Fitting a nanobody to an AraC-like DNA-binding protein

A largely helical protein surface, with hydrocarbon side chains lying among charged and polar ones, poses a chemical problem. A binder has to match its shape while compensating the polar groups it strips of water. Our target is such a surface on an AraC-like DNA-binding protein from Chitinophaga. The structures and binding effects here all come from computation, not measurement, and may be mistaken.

The target sequence: MAGSSSIRVSKRDMEAGKKVIAYIDSNYDQAITQESLSYSFNISVKNLQAAFQKLVKVSIHKYIEQKRLQAAMAMLEDDEYSIKEIFSKVGYSSQSHFGEFFKKHTGITPAQYRVRKTA

The starting nanobody, our first baseline: QVQLVESGGGLVQPGGSLRLSCVASGFLLGYFNVNWFRQAPGKEREFVAGVTTPGGSTYYADSVKGRFTVSRDDAKNTVYLQMNSLKPEDTGVYYCKRVVGIGSLDLWGQGTQVTVSS

Computed backbone of the complex, before any changes:
């Protein structure tokens, strides 16, 4: 259906979007702004958003959130990481906000997740 | 226990097909990107195919494009690799990998052997 592919993104912008994805995959724990990405990867914010939507089907903000959640789940599976410190290691500034976010997305608290995943 | 277990490998003639499965235990695979790798005897482990979440985008090594298809069934906690038109060059141990982007937290399966011989 033609309507589902109406957004057009140049080859150059698609390549920039892929580089931004790789950057986020390695730096999700840092403060990232669309403006800093725009300057660093030589692509307008608008075109970056369009490329991102086509490549990963979510906003840049949602993608960063998902990477942080993935890292938190993996850290909770490993006894090396204390629950108390995980929120900051994945880039959140508040343990209580991280806890609410984690429960919203997984249905359980970080502590409950750890009990279910560790032997 | 957190683990990935591959299955579906075996011996097949050139031109044949195999379907590999990667089943996750102890965690929900639907939250993670999953890549397939293979390792031929005497060679380094090489990327084969991957599937993302969300969106389910797929990507492939040039050597397998058009012949292999990766897919996911998050309800079954499983990722599949459908391998068609198999060649002797596809012989190796196939591994799935849960990708996190923090190397010590990436998770590998034990591997399943695929042998393509005439």
């Amino acid at each position: 259906m033609a309507g589902s592919s109406s957004i057009r993104v140049s080859k150059r912008d698609m390549e920039a979007g892929k580089k931004v994805i790789a950057y986020i995959d390695s730096n999700y724990d840092q403060a990232i702004t669309q403006e800093s990405l725009s300057y660093s990867f030589n692509i307008s914010v608008k075109n970056l958003q369009a490329a991102f939507q086509k490549l990963v089907k979510v906003s840049i903000h949602k993608y960063i959130e998902q990477k942080r959640l993935q890292a938190a789940m993996a850290m909770l599976e490993d006894d090396e990481y204390s629950i108390k410190e995980i929120f900051s290691k994945v880039g959140y500034s508040s343990q209580s906000h991280f806890g609410e976010f984690f429960k919203k997305h997984t249905g359980i608290t970080p502590a409950q997740y750890r009990v279910r995943k560790t032997a | 226990q957190v683990q990935l277990v591959e299955s579906g490998g075996g011996l097949v003639q050139p031109g044949g097909s195999l379907r590999l499965s990667c089943v996750a235990s102890g965690f929900l695979l639907g939250y993670f990107n999953v890549n397939w790798f293979r390792q031929a005897p005497g060679k380094e482990r090489e990327f084969v195919a991957g599937v993302t979440t969300p969106g389910g985008s797929t990507y492939y090594a040039d050597s397998v494009k058009g012949r292999f298809t990766v897919s996911r069934d998050d309800a079954k906690n499983t990722v599949y690799l459908q391998m068609n038109s198999l060649k002797p060059e596809d012989t190796g141990v196939y591994y799935c990998k849960r990708v996190v982007g923090i190397g010590s937290l990436d998770l590998w399966g034990q591997g399943t052997q695929v042998t393509v011989s005439s």

Numbering runs sequentially along each chain, without an antibody scheme. We begin in the binder's CDR3 loop, with V to Y at position 100, which is predicted to destabilize the complex. The valine rests against the target's A71 and A74, whereas the mutant cannot be placed reliably. An aromatic ring may be too bulky there.

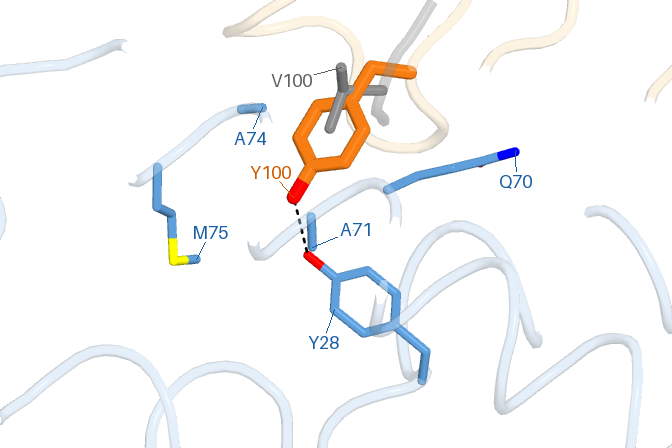
V to Y at 100, old side chain gray and new orange, with target residues including A71 and A74 in blue. Here and below, any dashes link polar atoms that lie close in one sampled model; a bond that most other predictions lack is treated as absent in the text.

Next we pair Y to S at position 31, in CDR1, with G to Y at position 55, in CDR2. The modelled interface deteriorates. The binder's Y31 lies against the target's L69 and M73 and hydrogen-bonds to its H105 backbone, while the glycine only grazes target K57. With no trustworthy structure for the pair, we cannot apportion blame.

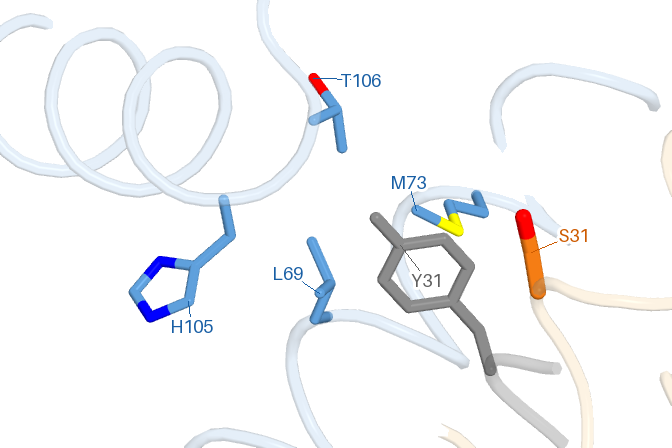
Y to S at 31, with target L69, M73, H105 and T106.

With Y to P at position 31, the nanobody is far less likely to bind, by the model. No clear binding arrangement emerges. Proline removes the phenol ring and constrains a backbone that hydrogen-bonds to target Q70, and either could matter.

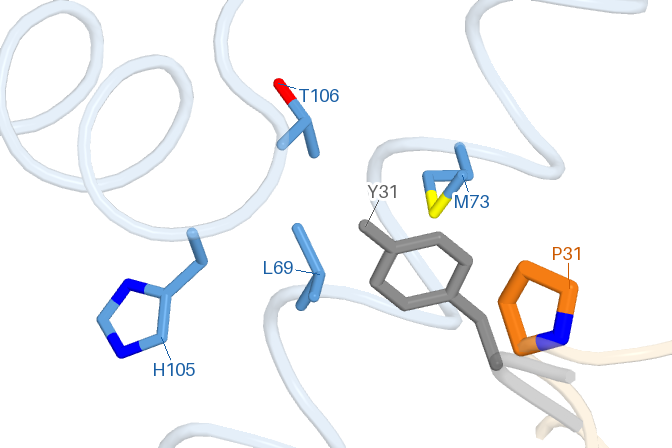
Y to P at 31, with target L69, M73, H105 and T106.

Combining G to V at position 26, in CDR1, with P to W at position 54, in CDR2, leaves predicted stability about the same. Position 26 trades a backbone hydrogen bond to target K117 for packing against it. Position 54 keeps target Q66 and exchanges V58 for L69. The effects may be small or may cancel, and we keep the original baseline.

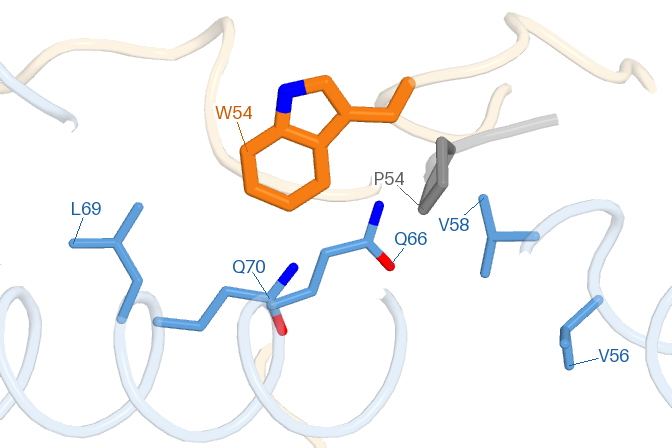
P to W at 54, with target V58, Q66 and L69.

Changing R to L at position 98, in CDR3, is predicted to destabilize the complex severely. Arginine forms a salt bridge with target E77, which leucine cannot do. That loss is a plausible cause, although the mutant's placement is uncertain.

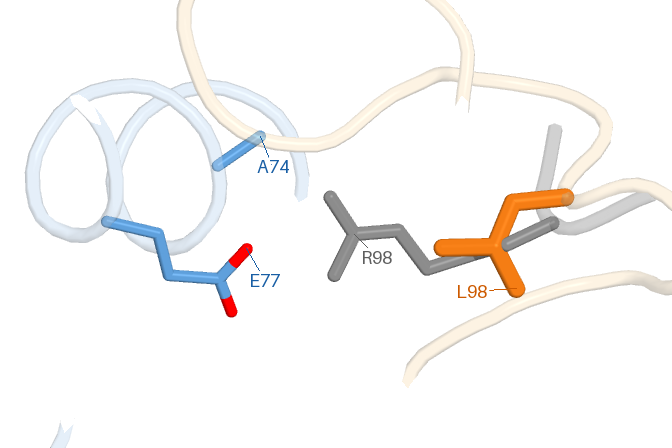
R to L at 98, overlaid on the earlier pose, with target A74 and E77.

Now take P to N at position 54. The modelled interface improves, and this becomes the baseline. Proline sits against target V58 and Q66, yet asparagine merely brushes Q66, so local contacts do not explain the gain. Elsewhere, the binder's V100 gains a backbone hydrogen bond to target K67 and loses touch with A74.

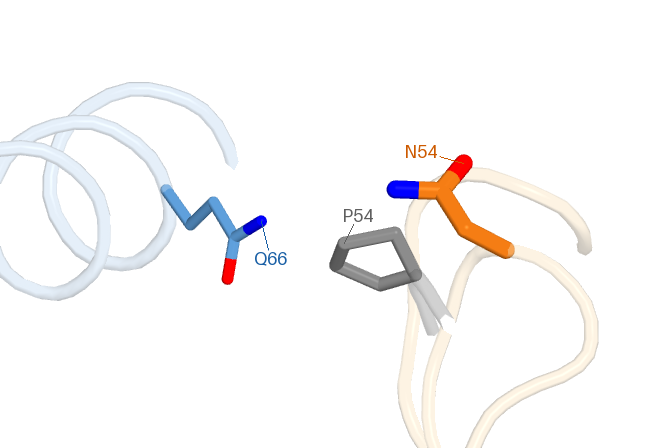
P to N at 54, the old binder overlaid on the new pose, with target Q66.

Next door, T to S at position 53 makes binding less likely, by the model. Threonine lightly touches target Q66 and Q70, and serine reaches only Q70. Such faint contacts explain little; perhaps the lost methyl group helps shape the loop.

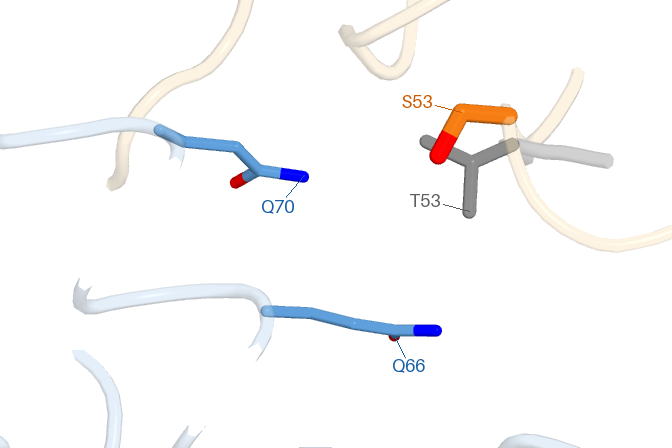
T to S at 53, with target Q66 and Q70.

On changing Y to W at position 31, the modelled interface deteriorates sharply. Tryptophan still covers target L69, M73 and H105, but loses the T106 contact and the hydrogen bond to the H105 backbone. This suggests that tyrosine's hydroxyl matters along with its ring.

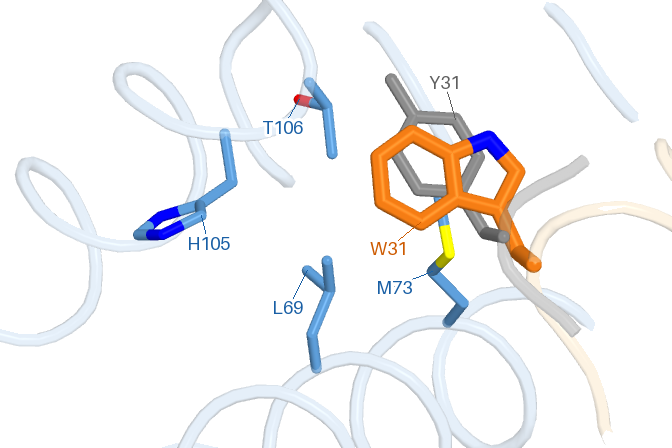
Y to W at 31, with target L69, M73, H105 and T106.

What about R to K at position 98? It is predicted to destabilize the complex greatly, even though the salt bridge to target E77 survives. Other contacts rearrange, with the binder's V100 moving from target A71 to A74. Charge alone seems insufficient, and arginine's reach and flat guanidinium group may be what fits.

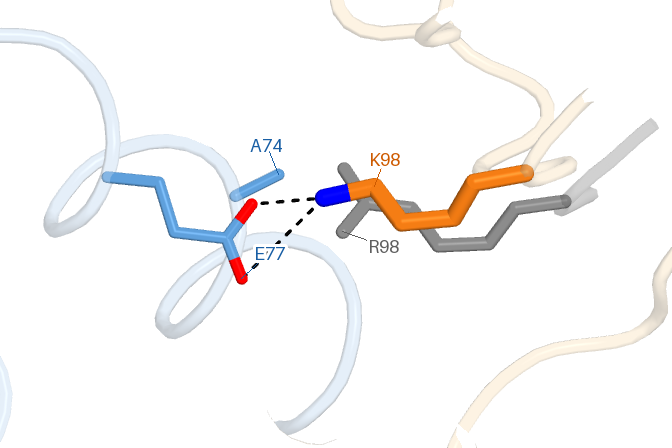
R to K at 98, with target A74 and E77.

In CDR2, S to V at position 57 is predicted to stabilize the complex, and we carry it forward. Serine scarcely reaches the target's K57, while valine settles against it. Lysine has a long hydrocarbon stem below its charge, which may suit a nonpolar neighbour.

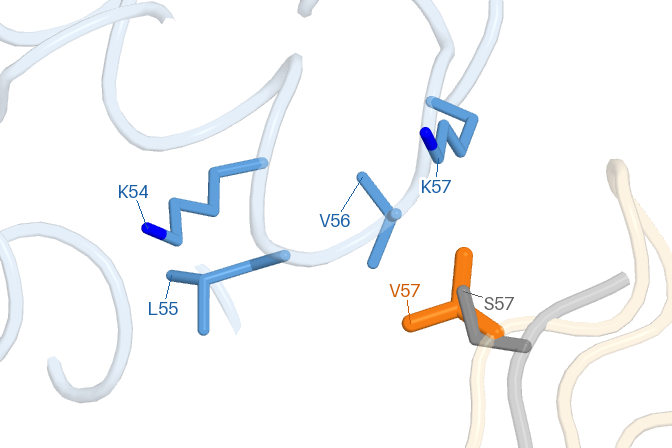
S to V at binder position 57, with target K54 through K57.

The mutant with F to V at position 32, in CDR1, is much less likely to bind, by the model. Phenylalanine spans target Q70 and M73, but valine keeps only Q70. The nanobody shifts, and its Y31 loses both target L69 and the hydrogen bond to H105. The ring at 32 probably helps seat its neighbour.

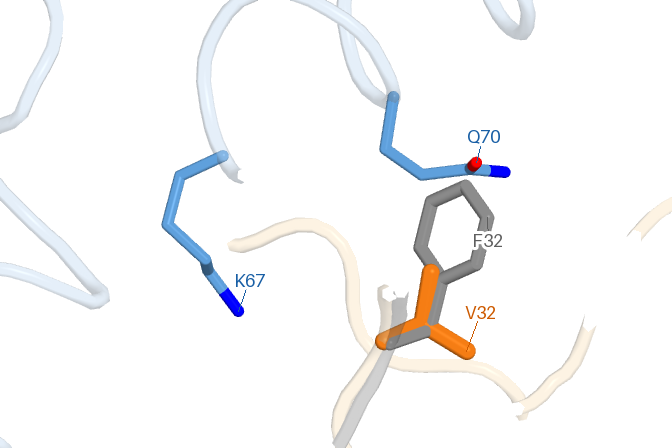
F to V at 32, the old binder overlaid on the new pose, with target K67 and Q70.

With L to V at position 105, in CDR3, the modelled interface deteriorates badly. Leucine reaches a nonpolar patch formed by target A71, A74 and M75. Valine makes no lasting contact, apparently because it is too short.

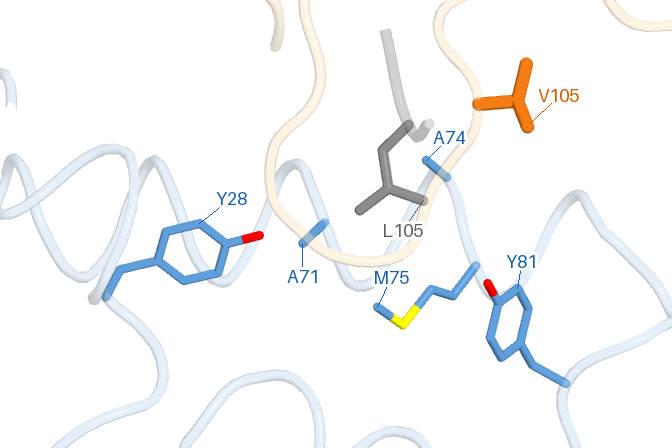
L to V at 105, with target A71, A74, M75 and Y81.

Going from V to N at position 100 is predicted to destabilize the complex strongly. In this baseline, valine lies against target Q70 and A71, with its backbone bonded to K67. The mutant yields no dependable structure, but burying a polar amide there is probably costly.

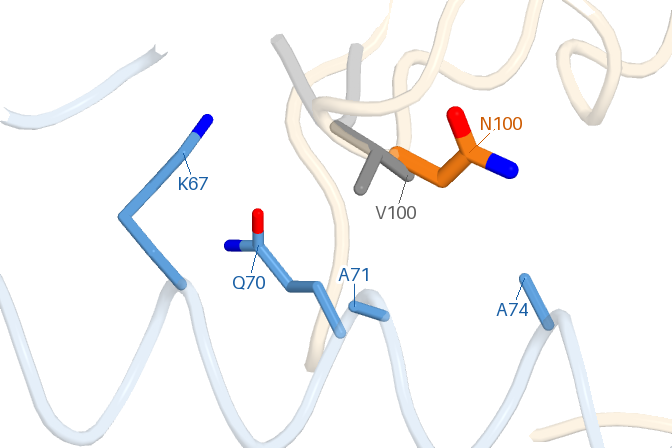
V to N at 100, with target K67, Q70, A71 and A74.

By the model, V to N at position 57 makes binding less likely. Both side chains lean on the target's K57, so the difference may lie in asparagine's polarity.

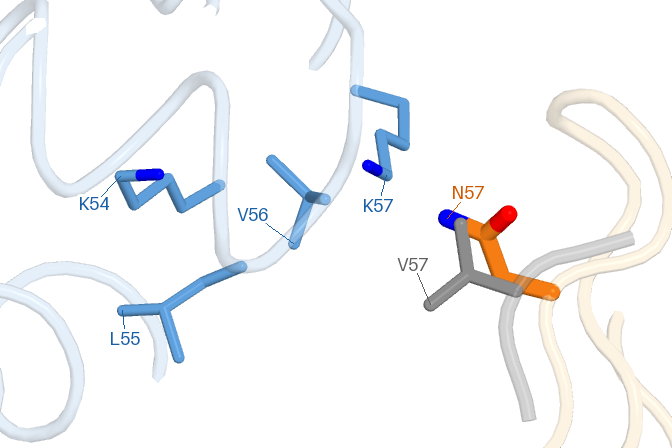
V to N at binder position 57, with target K54 through K57.

With V to R at position 57, the modelled interface deteriorates. Nonpolar packing gives way to a positive charge close to the target's K57. Repulsion plausibly outweighs the new contacts elsewhere, including a hydrogen bond from binder N54 to the backbone of target V56.

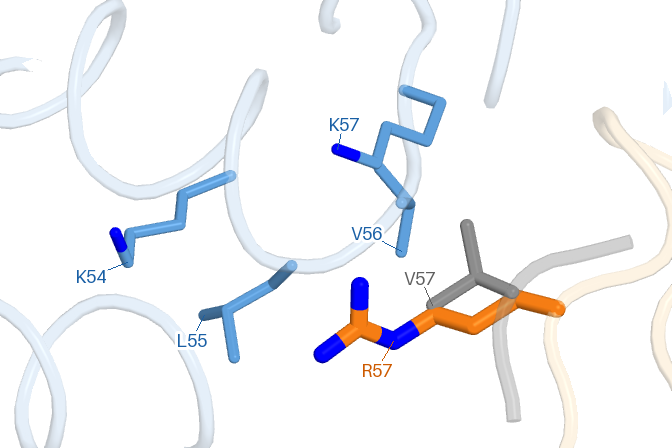
V to R at binder position 57, with target K54 through K57.

We now combine N to D at position 33, in CDR1, with I to P at position 102, in CDR3. The pair is predicted to stabilize the complex, and both join the baseline. Position 33, previously without a regular partner, forms a salt bridge with target K67. Proline gives up isoleucine's packing against target Y28 and only skims D25 and S26. Meanwhile, binder V100 swaps its bond to target K67 for contact with A74, and binder L105 gains target Y81. The salt bridge is an attractive explanation, but neither replacement is tested alone.

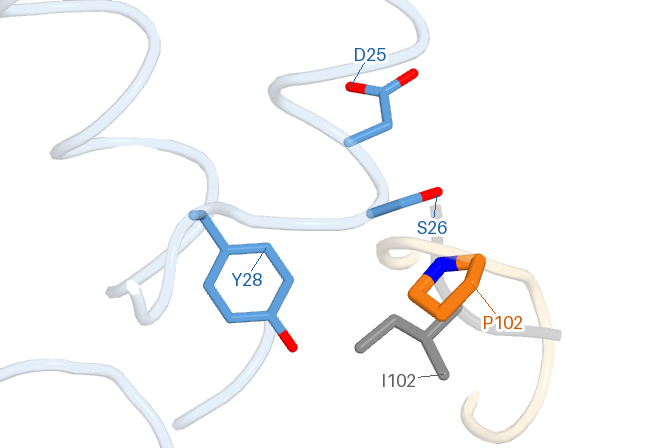
I to P at 102, with target D25, S26 and Y28.

On this baseline, Y to W at position 31 makes the nanobody less likely to bind, by the model. The penalty is smaller than before, but the contact with target T106 and the hydrogen bond to the H105 backbone again disappear.

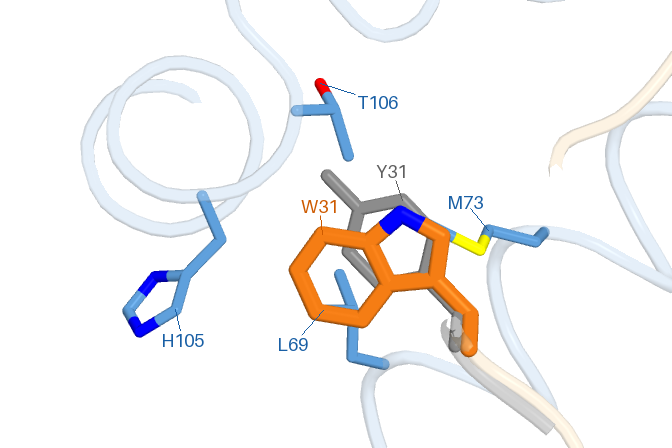
Y to W at 31, with target L69, M73, H105 and T106.

After V to M at position 34, in CDR1, the modelled interface is essentially unchanged. Neither side chain engages the target consistently, and the baseline keeps its valine.

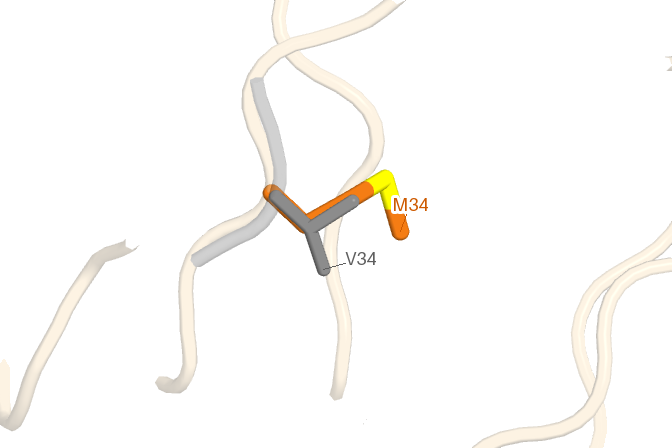
V to M at 34, with no target residue near enough to draw.

The best design therefore carries N to D at position 33, P to N at position 54, S to V at position 57 and I to P at position 102. By the model, it is far more likely to bind than the starting nanobody, and its interface is predicted with confidence.

Its sequence: QVQLVESGGGLVQPGGSLRLSCVASGFLLGYFDVNWFRQAPGKEREFVAGVTTNGGVTYYADSVKGRFTVSRDDAKNTVYLQMNSLKPEDTGVYYCKRVVGPGSLDLWGQGTQVTVSS

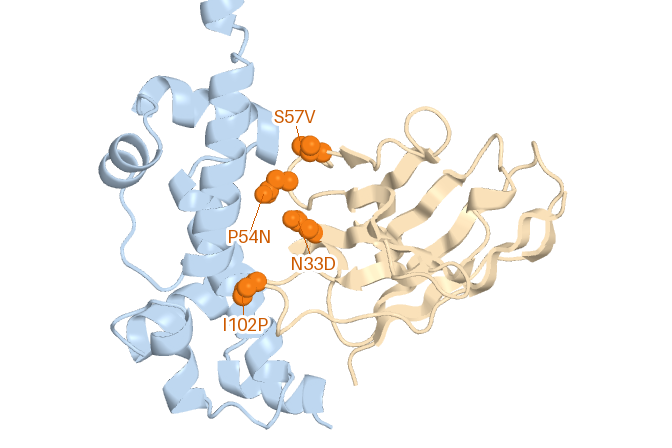
The final complex, target pale blue and binder pale orange, with side chains that differ from the start as orange spheres.

So what does this target want? In CDR1, the predictions favor tyrosine at 31, covering target L69 and M73 while bonding to the H105 backbone, with phenylalanine beside it at 32. In CDR3, they favor arginine at 98 opposite target E77, and a compact valine at 100 and a longer leucine at 105 over the nonpolar patch around target A71 and A74. In CDR2, they prefer threonine at 53, valine at 57 against the target's K57, and asparagine at 54, which in the final model hydrogen-bonds to target Q66. Aspartate at 33, facing target K67, is favored in combination with proline at 102.

The predictions argue against a bulky or polar residue at 100, and against a polar or positive one at 57. They also caution against replacements that merely look conservative: tryptophan at 31, lysine at 98 and valine at 105 each keep the chemical class, yet each weakens the modelled interface.